Student: The target is the Fe2OG dioxygenase domain of mouse ALKBH6, a probable RNA/DNA demethylase.

Its sequence is: PANHVLVNQYLPGEGIMPHEDGPLYYPTVSTISLGSHTVLDFYEPRQPDDDVPMEQPRPPQRPITSLLVEPRSLLVLRGTAYTRLLHGISATRVDELDATSLPPNATACKSALPGAHLVRGTRVSLTIRRVP

The starting minibinder, 71 residues long, is: LELTFKDGTTYTLEDIEKMSGDEAMDLYIAFMFENAGKGLSDTQVIFLDAIVERIMEKDDNFYLFDDNGNN

Backbone model:
Amino acid sequence: PANHVLVNQYLPGEGIMPHEDGPLYYPTVSTISLGSHTVLDFYEPRQPDDDVPMEQPRPPQRPITSLLVEPRSLLVLRGTAYTRLLHGISATRVDELDATSLPPNATACKSALPGAHLVRGTRVSLTIRRVP
Amino acid sequence: LELTFKDGTTYTLEDIEKMSGDEAMDLYIAFMFENAGKGLSDTQVIFLDAIVERIMEKDDNFYLFDDNGNN
């Protein structure tokens, strides 16, 4: 098994569908963002549902929470935040912050002002995923 | 124990414990780029943990997300 460094690039308007990294990783992940901010969304896992056929699309879930990830910031995910919740990035170009819906980490952010329009640029993420 | 970069620069754990938040962040970024796409040795993991811990002690722009209300 190997702990390894993952580098990803996201252009404006690029996102990633809600997912988990996999059950083989140790439940601690750290990531640094460079170049641009993004908003990382977290979702409850969907349960199998016998009432909904597999081929029929379901409405998108709303995230249970979202974090503003600024350039040159450290995000550490631990425990069930990493092992249970799905995470993803919406495919938008601008993030608009509303006083009634600021991310829960807004007080740790320099750019999380109510009414701010945050235009996404090119983001590079640097992530360590651990293997026992 | 020492963390060594390609240019010969080395760090001890004591060096990490003396860093400012900005210095620890710079080191973390350099470490990540030097090892991009690679696996890490046990020694590198020890240093990674020390660097992250130092950032969390000193940096004013980090966030720890832990959904541990289930235990």
């Amino acid at each position: 098994p190997a702990n390894h460094v993952l580098v990803n690039q996201y252009l404006p308007g690029e996102g990633i569908m809600p997912h988990e990294d996999g059950p083989l990783y140790y439940p601690t992940v750290s990531t640094i963002s460079l170049g641009s901010h993004t908003v990382l969304d977290f979702y409850e896992p969907r349960q199998p549902d016998d009432d909904v056929p597999m081929e029929q699309p379901r409405p998108p879930q709303r995230p249970i929470t979202s974090l503003l990830v600024e350039p040159r910031s450290l995000l550490v995910l631990r425990g069930t935040a990493y092992t249970r919740l799905l995470h993803g990035i919406s495919a938008t170009r601008v993030d608009e912050l509303d006083a009634t819906s600021l991310p829960p980490n807004a007080t740790a952010c320099k750019s999380a002002l109510p009414g701010a329009h945050l235009v996404r640029g090119t983001r590079v993420s640097l992530t360590i995923r651990r293997v026992p | 124990l020492e963390l060594t970069f390609k240019d010969g620069t080395t760090y001890t754990l004591e060096d990490i414990e003396k860093m400012s938040g900005d210095e620890a962040m710079d080191l973390y970024i350099a470490f990540m780029f030097e090892n991009a796409g690679k696996g890490l040795s046990d020694t590198q993991v020890i240093f990674l943990d020390a660097i992250v811990e130092r950032i969390m002690e000193k940096d004013d722009n980090f966030y720890l997300f832990d959904d541990n209300g289930n235990n």

Where does it sit?

Tutor: Across the target's strands. Binder helices cover target Ile32, Leu126 and Ile128, flanked by Arg72 and Arg130, while a binder strand pairs with target Leu74, Val76 and Arg78. Every structure and outcome here is a computer prediction, not a measurement. Each mutant is built from the best design so far, the incumbent, and compared with it.

Student: What happens with binder isoleucine 55 to alanine and phenylalanine 65 to isoleucine?

Tutor: Predicted affinity falls. Ile55 rests on target Leu74, and Phe65 fills a hydrophobic patch around target Phe42 and Leu77. Shrinking both may cost packing, but the mutant cannot be placed reliably.

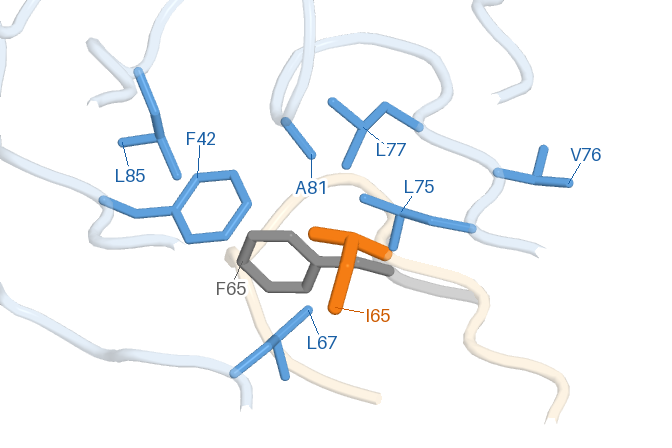
Phenylalanine 65 to isoleucine, old side chain gray and new orange, with target residues including Phe42 and Leu77 in blue. In every panel, a dashed line is a polar contact in that particular model; the text follows the consensus of the predictions, so the two can differ.

Student: And leucine 48 to tryptophan?

Tutor: It ranks about level, so the incumbent stays. This third-helix position keeps target Ile128 and now reaches Arg130. There seems to be room for the ring but little reward.

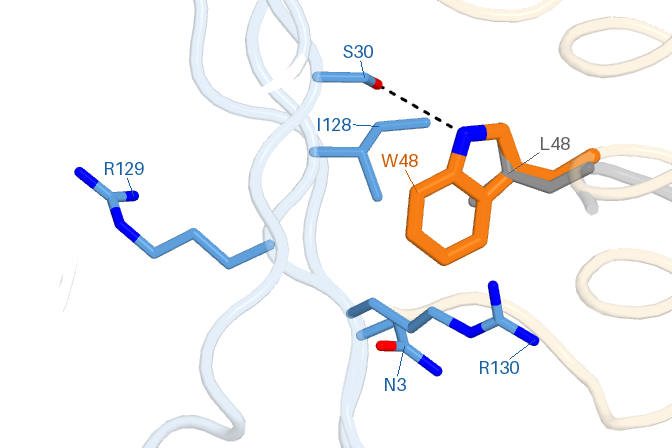
Leucine 48 to tryptophan, with target Ile128 and Arg130.

Student: Phenylalanine 65 to leucine?

Tutor: Predicted affinity holds steady. Leucine keeps the strand pairing and target Phe42, Leu77 and Ala81, but loses Thr65, Leu67 and Leu85. Covering part of this patch apparently suffices.

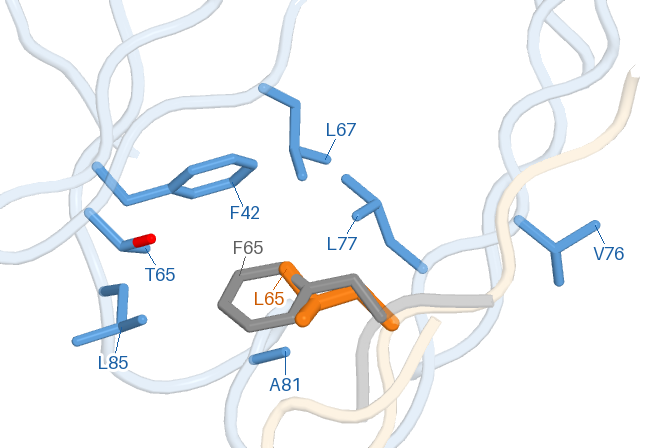
Phenylalanine 65 to leucine, with target Phe42, Leu77 and Ala81.

Student: Aspartate 26 to tyrosine, with lysine 38 to asparagine?

Tutor: That pair is expected to hurt. Tyrosine cannot replace Asp26's salt bridge to target Arg72, whereas Lys38 holds target Val5 through its backbone. The lost charge is a plausible cause, though the mutant's placement is uncertain.

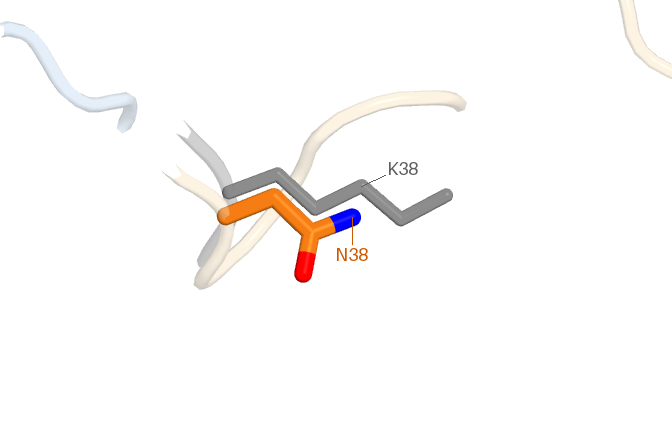
Lysine 38 to asparagine, with no target residue near enough to draw.

Student: Aspartate 22 to leucine, with phenylalanine 65 to tyrosine?

Tutor: The ranking hardly moves. Position 22, in the second helix, gives up its backbone hydrogen bond to target Arg72, while Tyr65 keeps phenylalanine's contacts. That bond looks dispensable here.

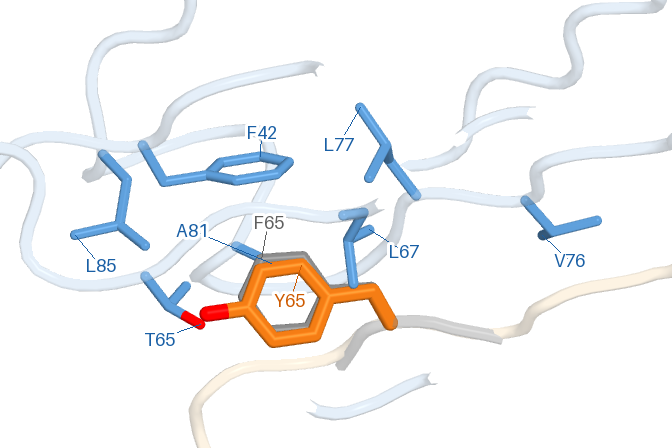
Phenylalanine 65 to tyrosine, with target Phe42, Leu67 and Leu77.

Student: What about lysine 38 to glutamine and phenylalanine 65 to leucine?

Tutor: They are expected to be neutral. Gln38 preserves the loop's backbone bond to target Val5, which needs no particular side chain, and Leu65 still meets target Phe42 and Leu77.

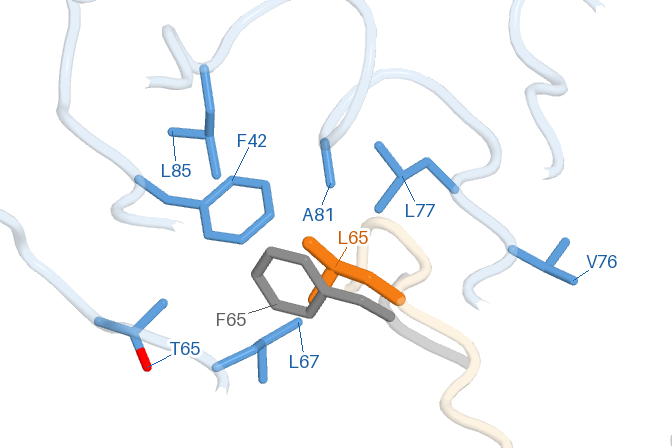
Phenylalanine 65 to leucine, with target Phe42 and Leu77.

Student: Glycine 37 to valine?

Tutor: This swap is predicted to destabilize the complex. Binder positions 37 and 38 both lose their backbone bonds to target Val5. Glycine probably permits a loop shape that branched valine resists.

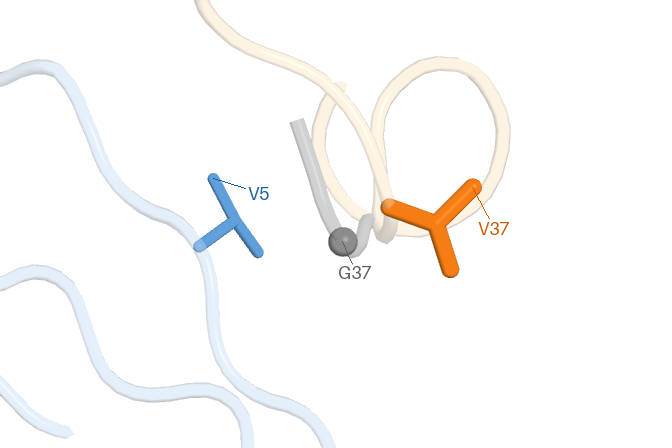
Glycine 37 to valine, with target Val5.

Student: Aspartate 22 to histidine and aspartate 49 to methionine?

Tutor: The mutant ranks lower. His22 still hydrogen-bonds to target Arg72, but uncharged Met49 forfeits the third helix's salt bridge to target Arg130. That is the likelier cause, although neither swap is isolated.

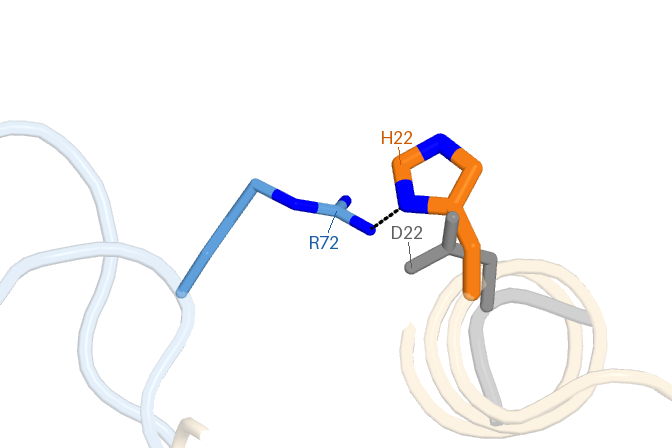
Aspartate 22 to histidine, with target Arg72.

Student: Phenylalanine 65 to tyrosine by itself?

Tutor: Predicted affinity is essentially unchanged, leaving the start as incumbent. The ring covers the same target patch with the same strand pairing, and the hydroxyl brings no evident benefit.

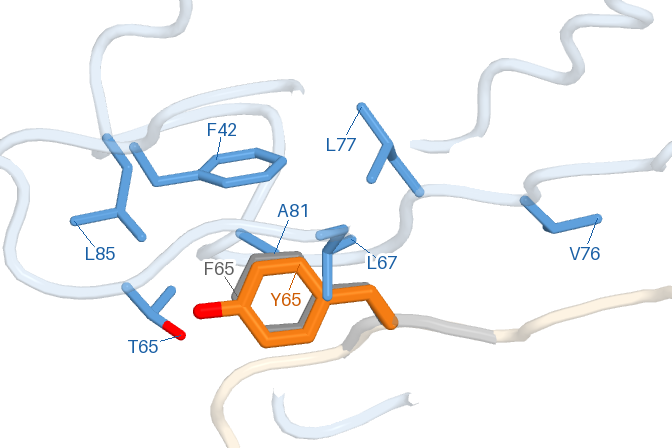
Phenylalanine 65 to tyrosine, with target Phe42, Ala81 and Leu85.

Student: Methionine 25 to isoleucine?

Tutor: Predicted affinity rises sharply, and this becomes the incumbent. Ile25, in the second helix, keeps target Arg72 but loses Ile32, so its own contacts don't explain the gain. Nearby, binder Asp22 gains a salt bridge to Arg72, and binder Tyr28 hydrogen-bonds to the backbones of target Ser30 and Leu126. The shorter, stiffer side chain may let the helix settle more favorably.

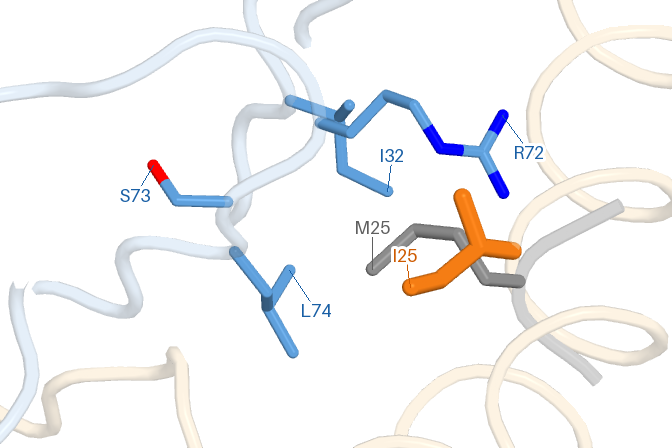
Methionine 25 to isoleucine, with target Ile32 and Arg72.

Student: Lysine 38 to glutamate, with valine 45 to arginine?

Tutor: The pair is expected to hurt badly. In the incumbent, Lys38 bonds to target Val5 and Val45 touches target Asn3. Arginine might be repelled by target Arg130, but without a dependable model of the mutant complex, that is conjecture.

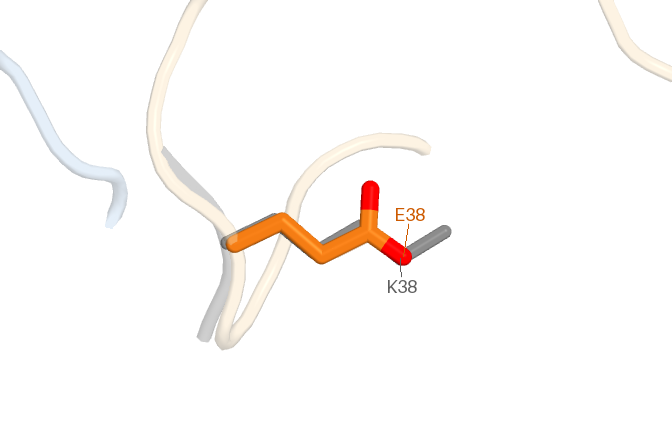
Lysine 38 to glutamate, laid onto the earlier design's pose, with no target residue near enough to draw.

Student: Aspartate 49 to arginine and leucine 64 to tryptophan?

Tutor: Predicted affinity falls. Trp64 lies against target Val76 and Arg78, as leucine does, but Arg49 loses the salt bridge to target Arg130. Offering a positive charge to another arginine is probably unfavorable.

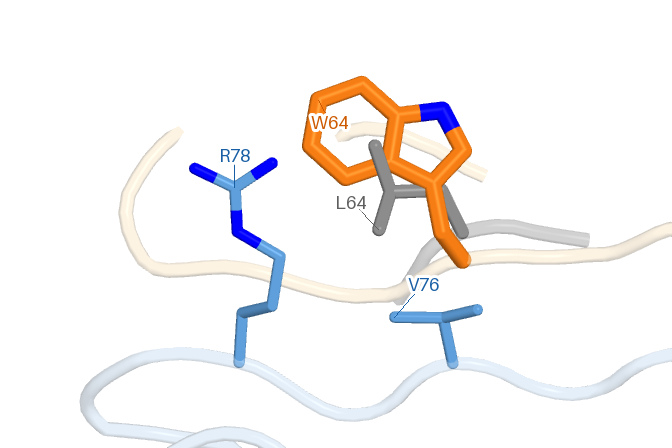
Leucine 64 to tryptophan, with target Val76 and Arg78.

Student: Aspartate 60 to proline and leucine 64 to valine?

Tutor: This mutant ranks higher, and both swaps carry forward. Their own contacts change little: position 60 grazes target Ala108, and 64 keeps target Val76 and Arg78. However, binder Met56 now reaches target Leu74, and binder Asn61 bonds to Ala108's backbone. Proline may stiffen the loop, and valine suits strands, but their contributions can't be separated.

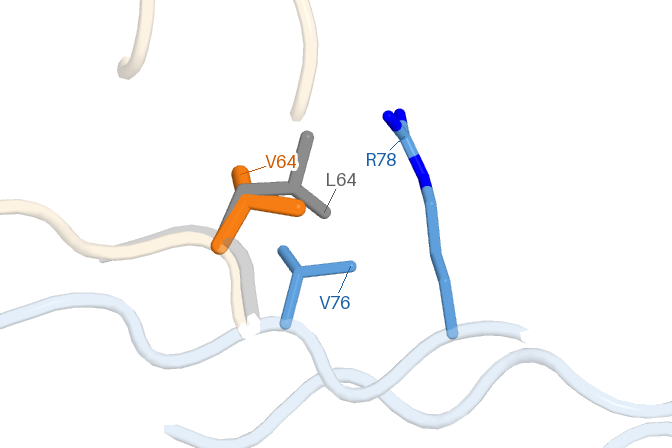
Leucine 64 to valine, with target Val76 and Arg78.

Student: Tyrosine 63 to lysine, with asparagine 70 to tyrosine?

Tutor: Together they are predicted to destabilize the complex. Lys63 keeps the strand pairing but loses target Leu67 and Asn105, and binder Asn61 lets go of target Glu70 and Ser73. The binder's new Tyr70 picks up Leu67 and Asn105, apparently without making up the difference.

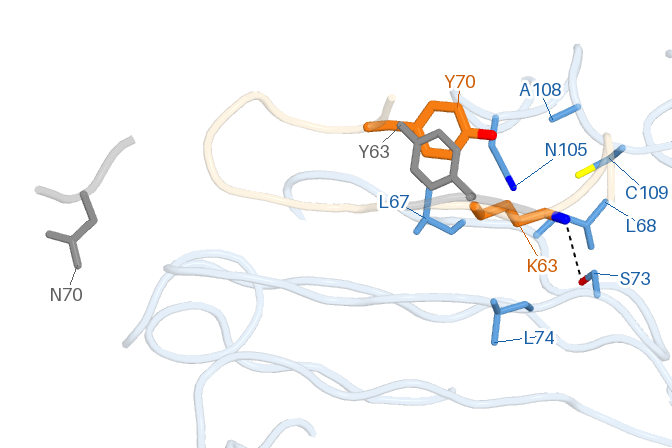
Tyrosine 63 to lysine and asparagine 70 to tyrosine, with target Leu67 and Asn105.

Student: Isoleucine 25 to methionine and tyrosine 63 to phenylalanine?

Tutor: Predicted affinity falls steeply. Phe63 retains tyrosine's contacts and adds target Pro104. Met25 regains target Ile32, while binder Tyr28 loses its bonds to the backbones of target Ser30 and Leu126. This mirrors the earlier single swap, pointing to position 25.

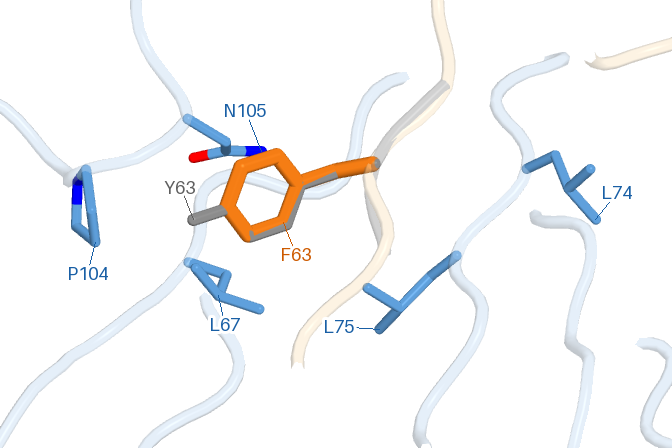
Tyrosine 63 to phenylalanine, with target Leu67, Pro104 and Asn105.

Student: Aspartate 49 to glutamate and aspartate 66 to isoleucine?

Tutor: That ranks far lower. Glu49 keeps the charge yet loses the bridge to target Arg130, suggesting that length matters too. In the loop, Ile66 only brushes target Arg78 and removes a negative charge beside it. Either swap could contribute.

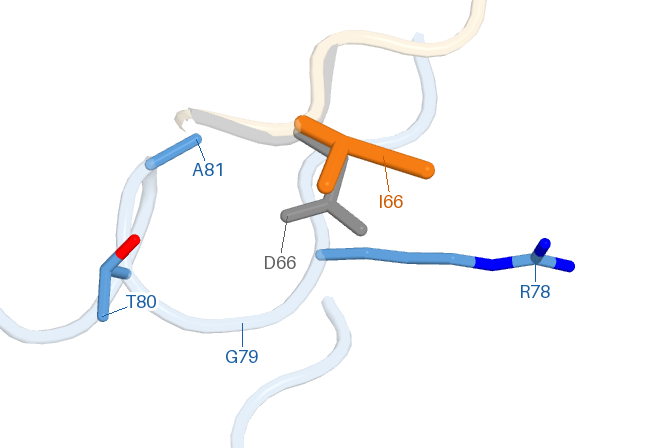
Aspartate 66 to isoleucine, with target Arg78 and Ala81.

Student: Valine 45 to methionine and phenylalanine 62 to serine?

Tutor: The pair is expected to help, and joins the incumbent. Where valine touches only target Asn3, methionine extends from the third helix to Ile128 and Arg130 as well. Ser62 still contacts target Leu74, though binder Met56 no longer does. Methionine's reach is a plausible reason, but it isn't tested alone.

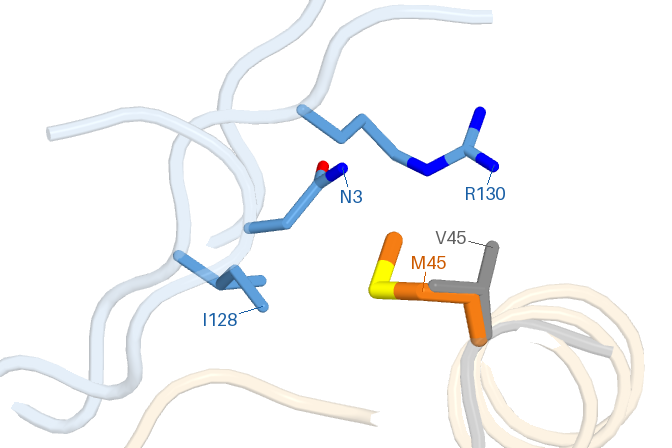
Valine 45 to methionine, with target Asn3, Ile128 and Arg130.

Student: Tyrosine 28 to arginine, with phenylalanine 65 to leucine?

Tutor: Predicted affinity drops. Arg28 keeps the bonds to the backbones of target Ser30 and Leu126 but stops packing against Leu126, and binder Leu40 and Met45 lose target Ile128. Leu65 covers less of its patch, but is neutral alone in the starting design, so the missing ring at 28 is more suspect.

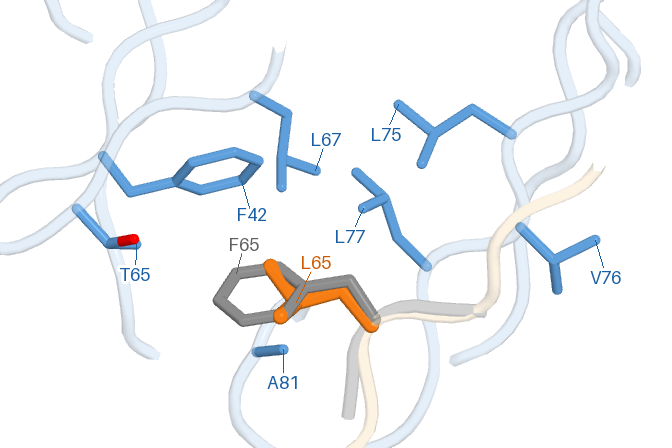
Phenylalanine 65 to leucine, with target Phe42, Leu77 and Ala81.

Student: Tyrosine 28 to asparagine, with phenylalanine 65 to methionine?

Tutor: It ranks lower. Asn28 still touches target Ile32 but seems too short to bond with Ser30 and Leu126. Met65 also loses target Thr65 and Leu85, so the cost may be shared.

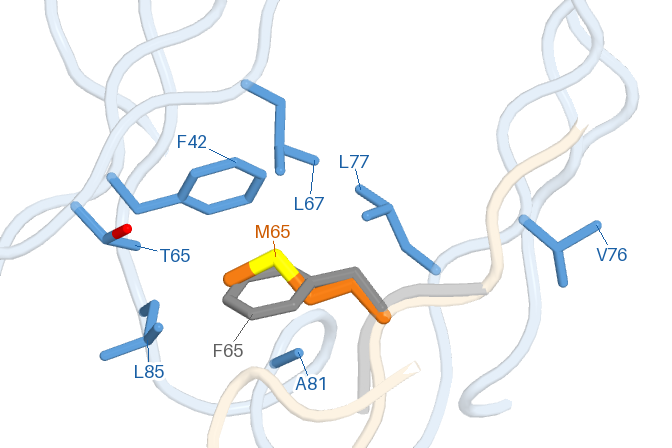
Phenylalanine 65 to methionine, with target Phe42, Leu67 and Leu77.

Student: Which design ranks highest overall?

Tutor: The one carrying Ile25, Met45, Pro60, Ser62 and Val64. It ranks far above the start, with a confidently predicted interface.

Its sequence is: LELTFKDGTTYTLEDIEKMSGDEAIDLYIAFMFENAGKGLSDTQMIFLDAIVERIMEKDPNSYVFDDNGNN

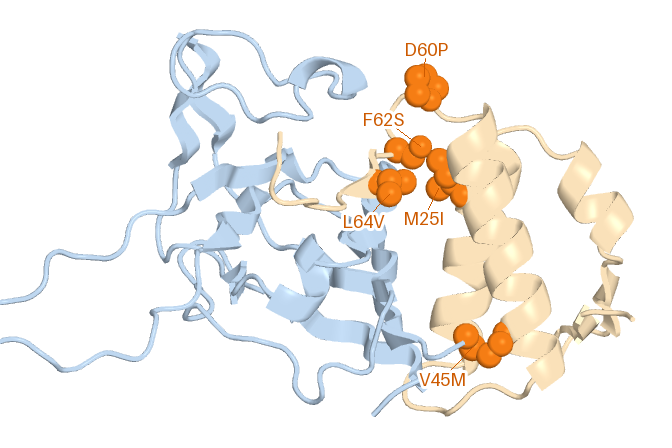
The final complex, target pale blue and binder pale orange, with side chains that differ from the start as orange spheres.

Student: So what does this target want from a binder?

Tutor: On the binder's second helix, the predictions favor isoleucine over methionine at 25, and a tyrosine at 28 that both packs and hydrogen-bonds. Hydrophobic Ile29, Met32 and Phe33 cover target Leu126, though they are never varied. Aspartates at 26 and 49 pair with target Arg72 and Arg130, and Met45 reaches target Ile128, with the caveat that evidence for all three comes from double swaps.

Along the binder's strand, the predictions favor an aromatic ring at 63, valine at 64 together with proline at 60, and phenylalanine, tyrosine or leucine at 65. They argue against replacing Gly37 with valine, removing or lengthening the acid at 49, and placing arginine near target Arg130.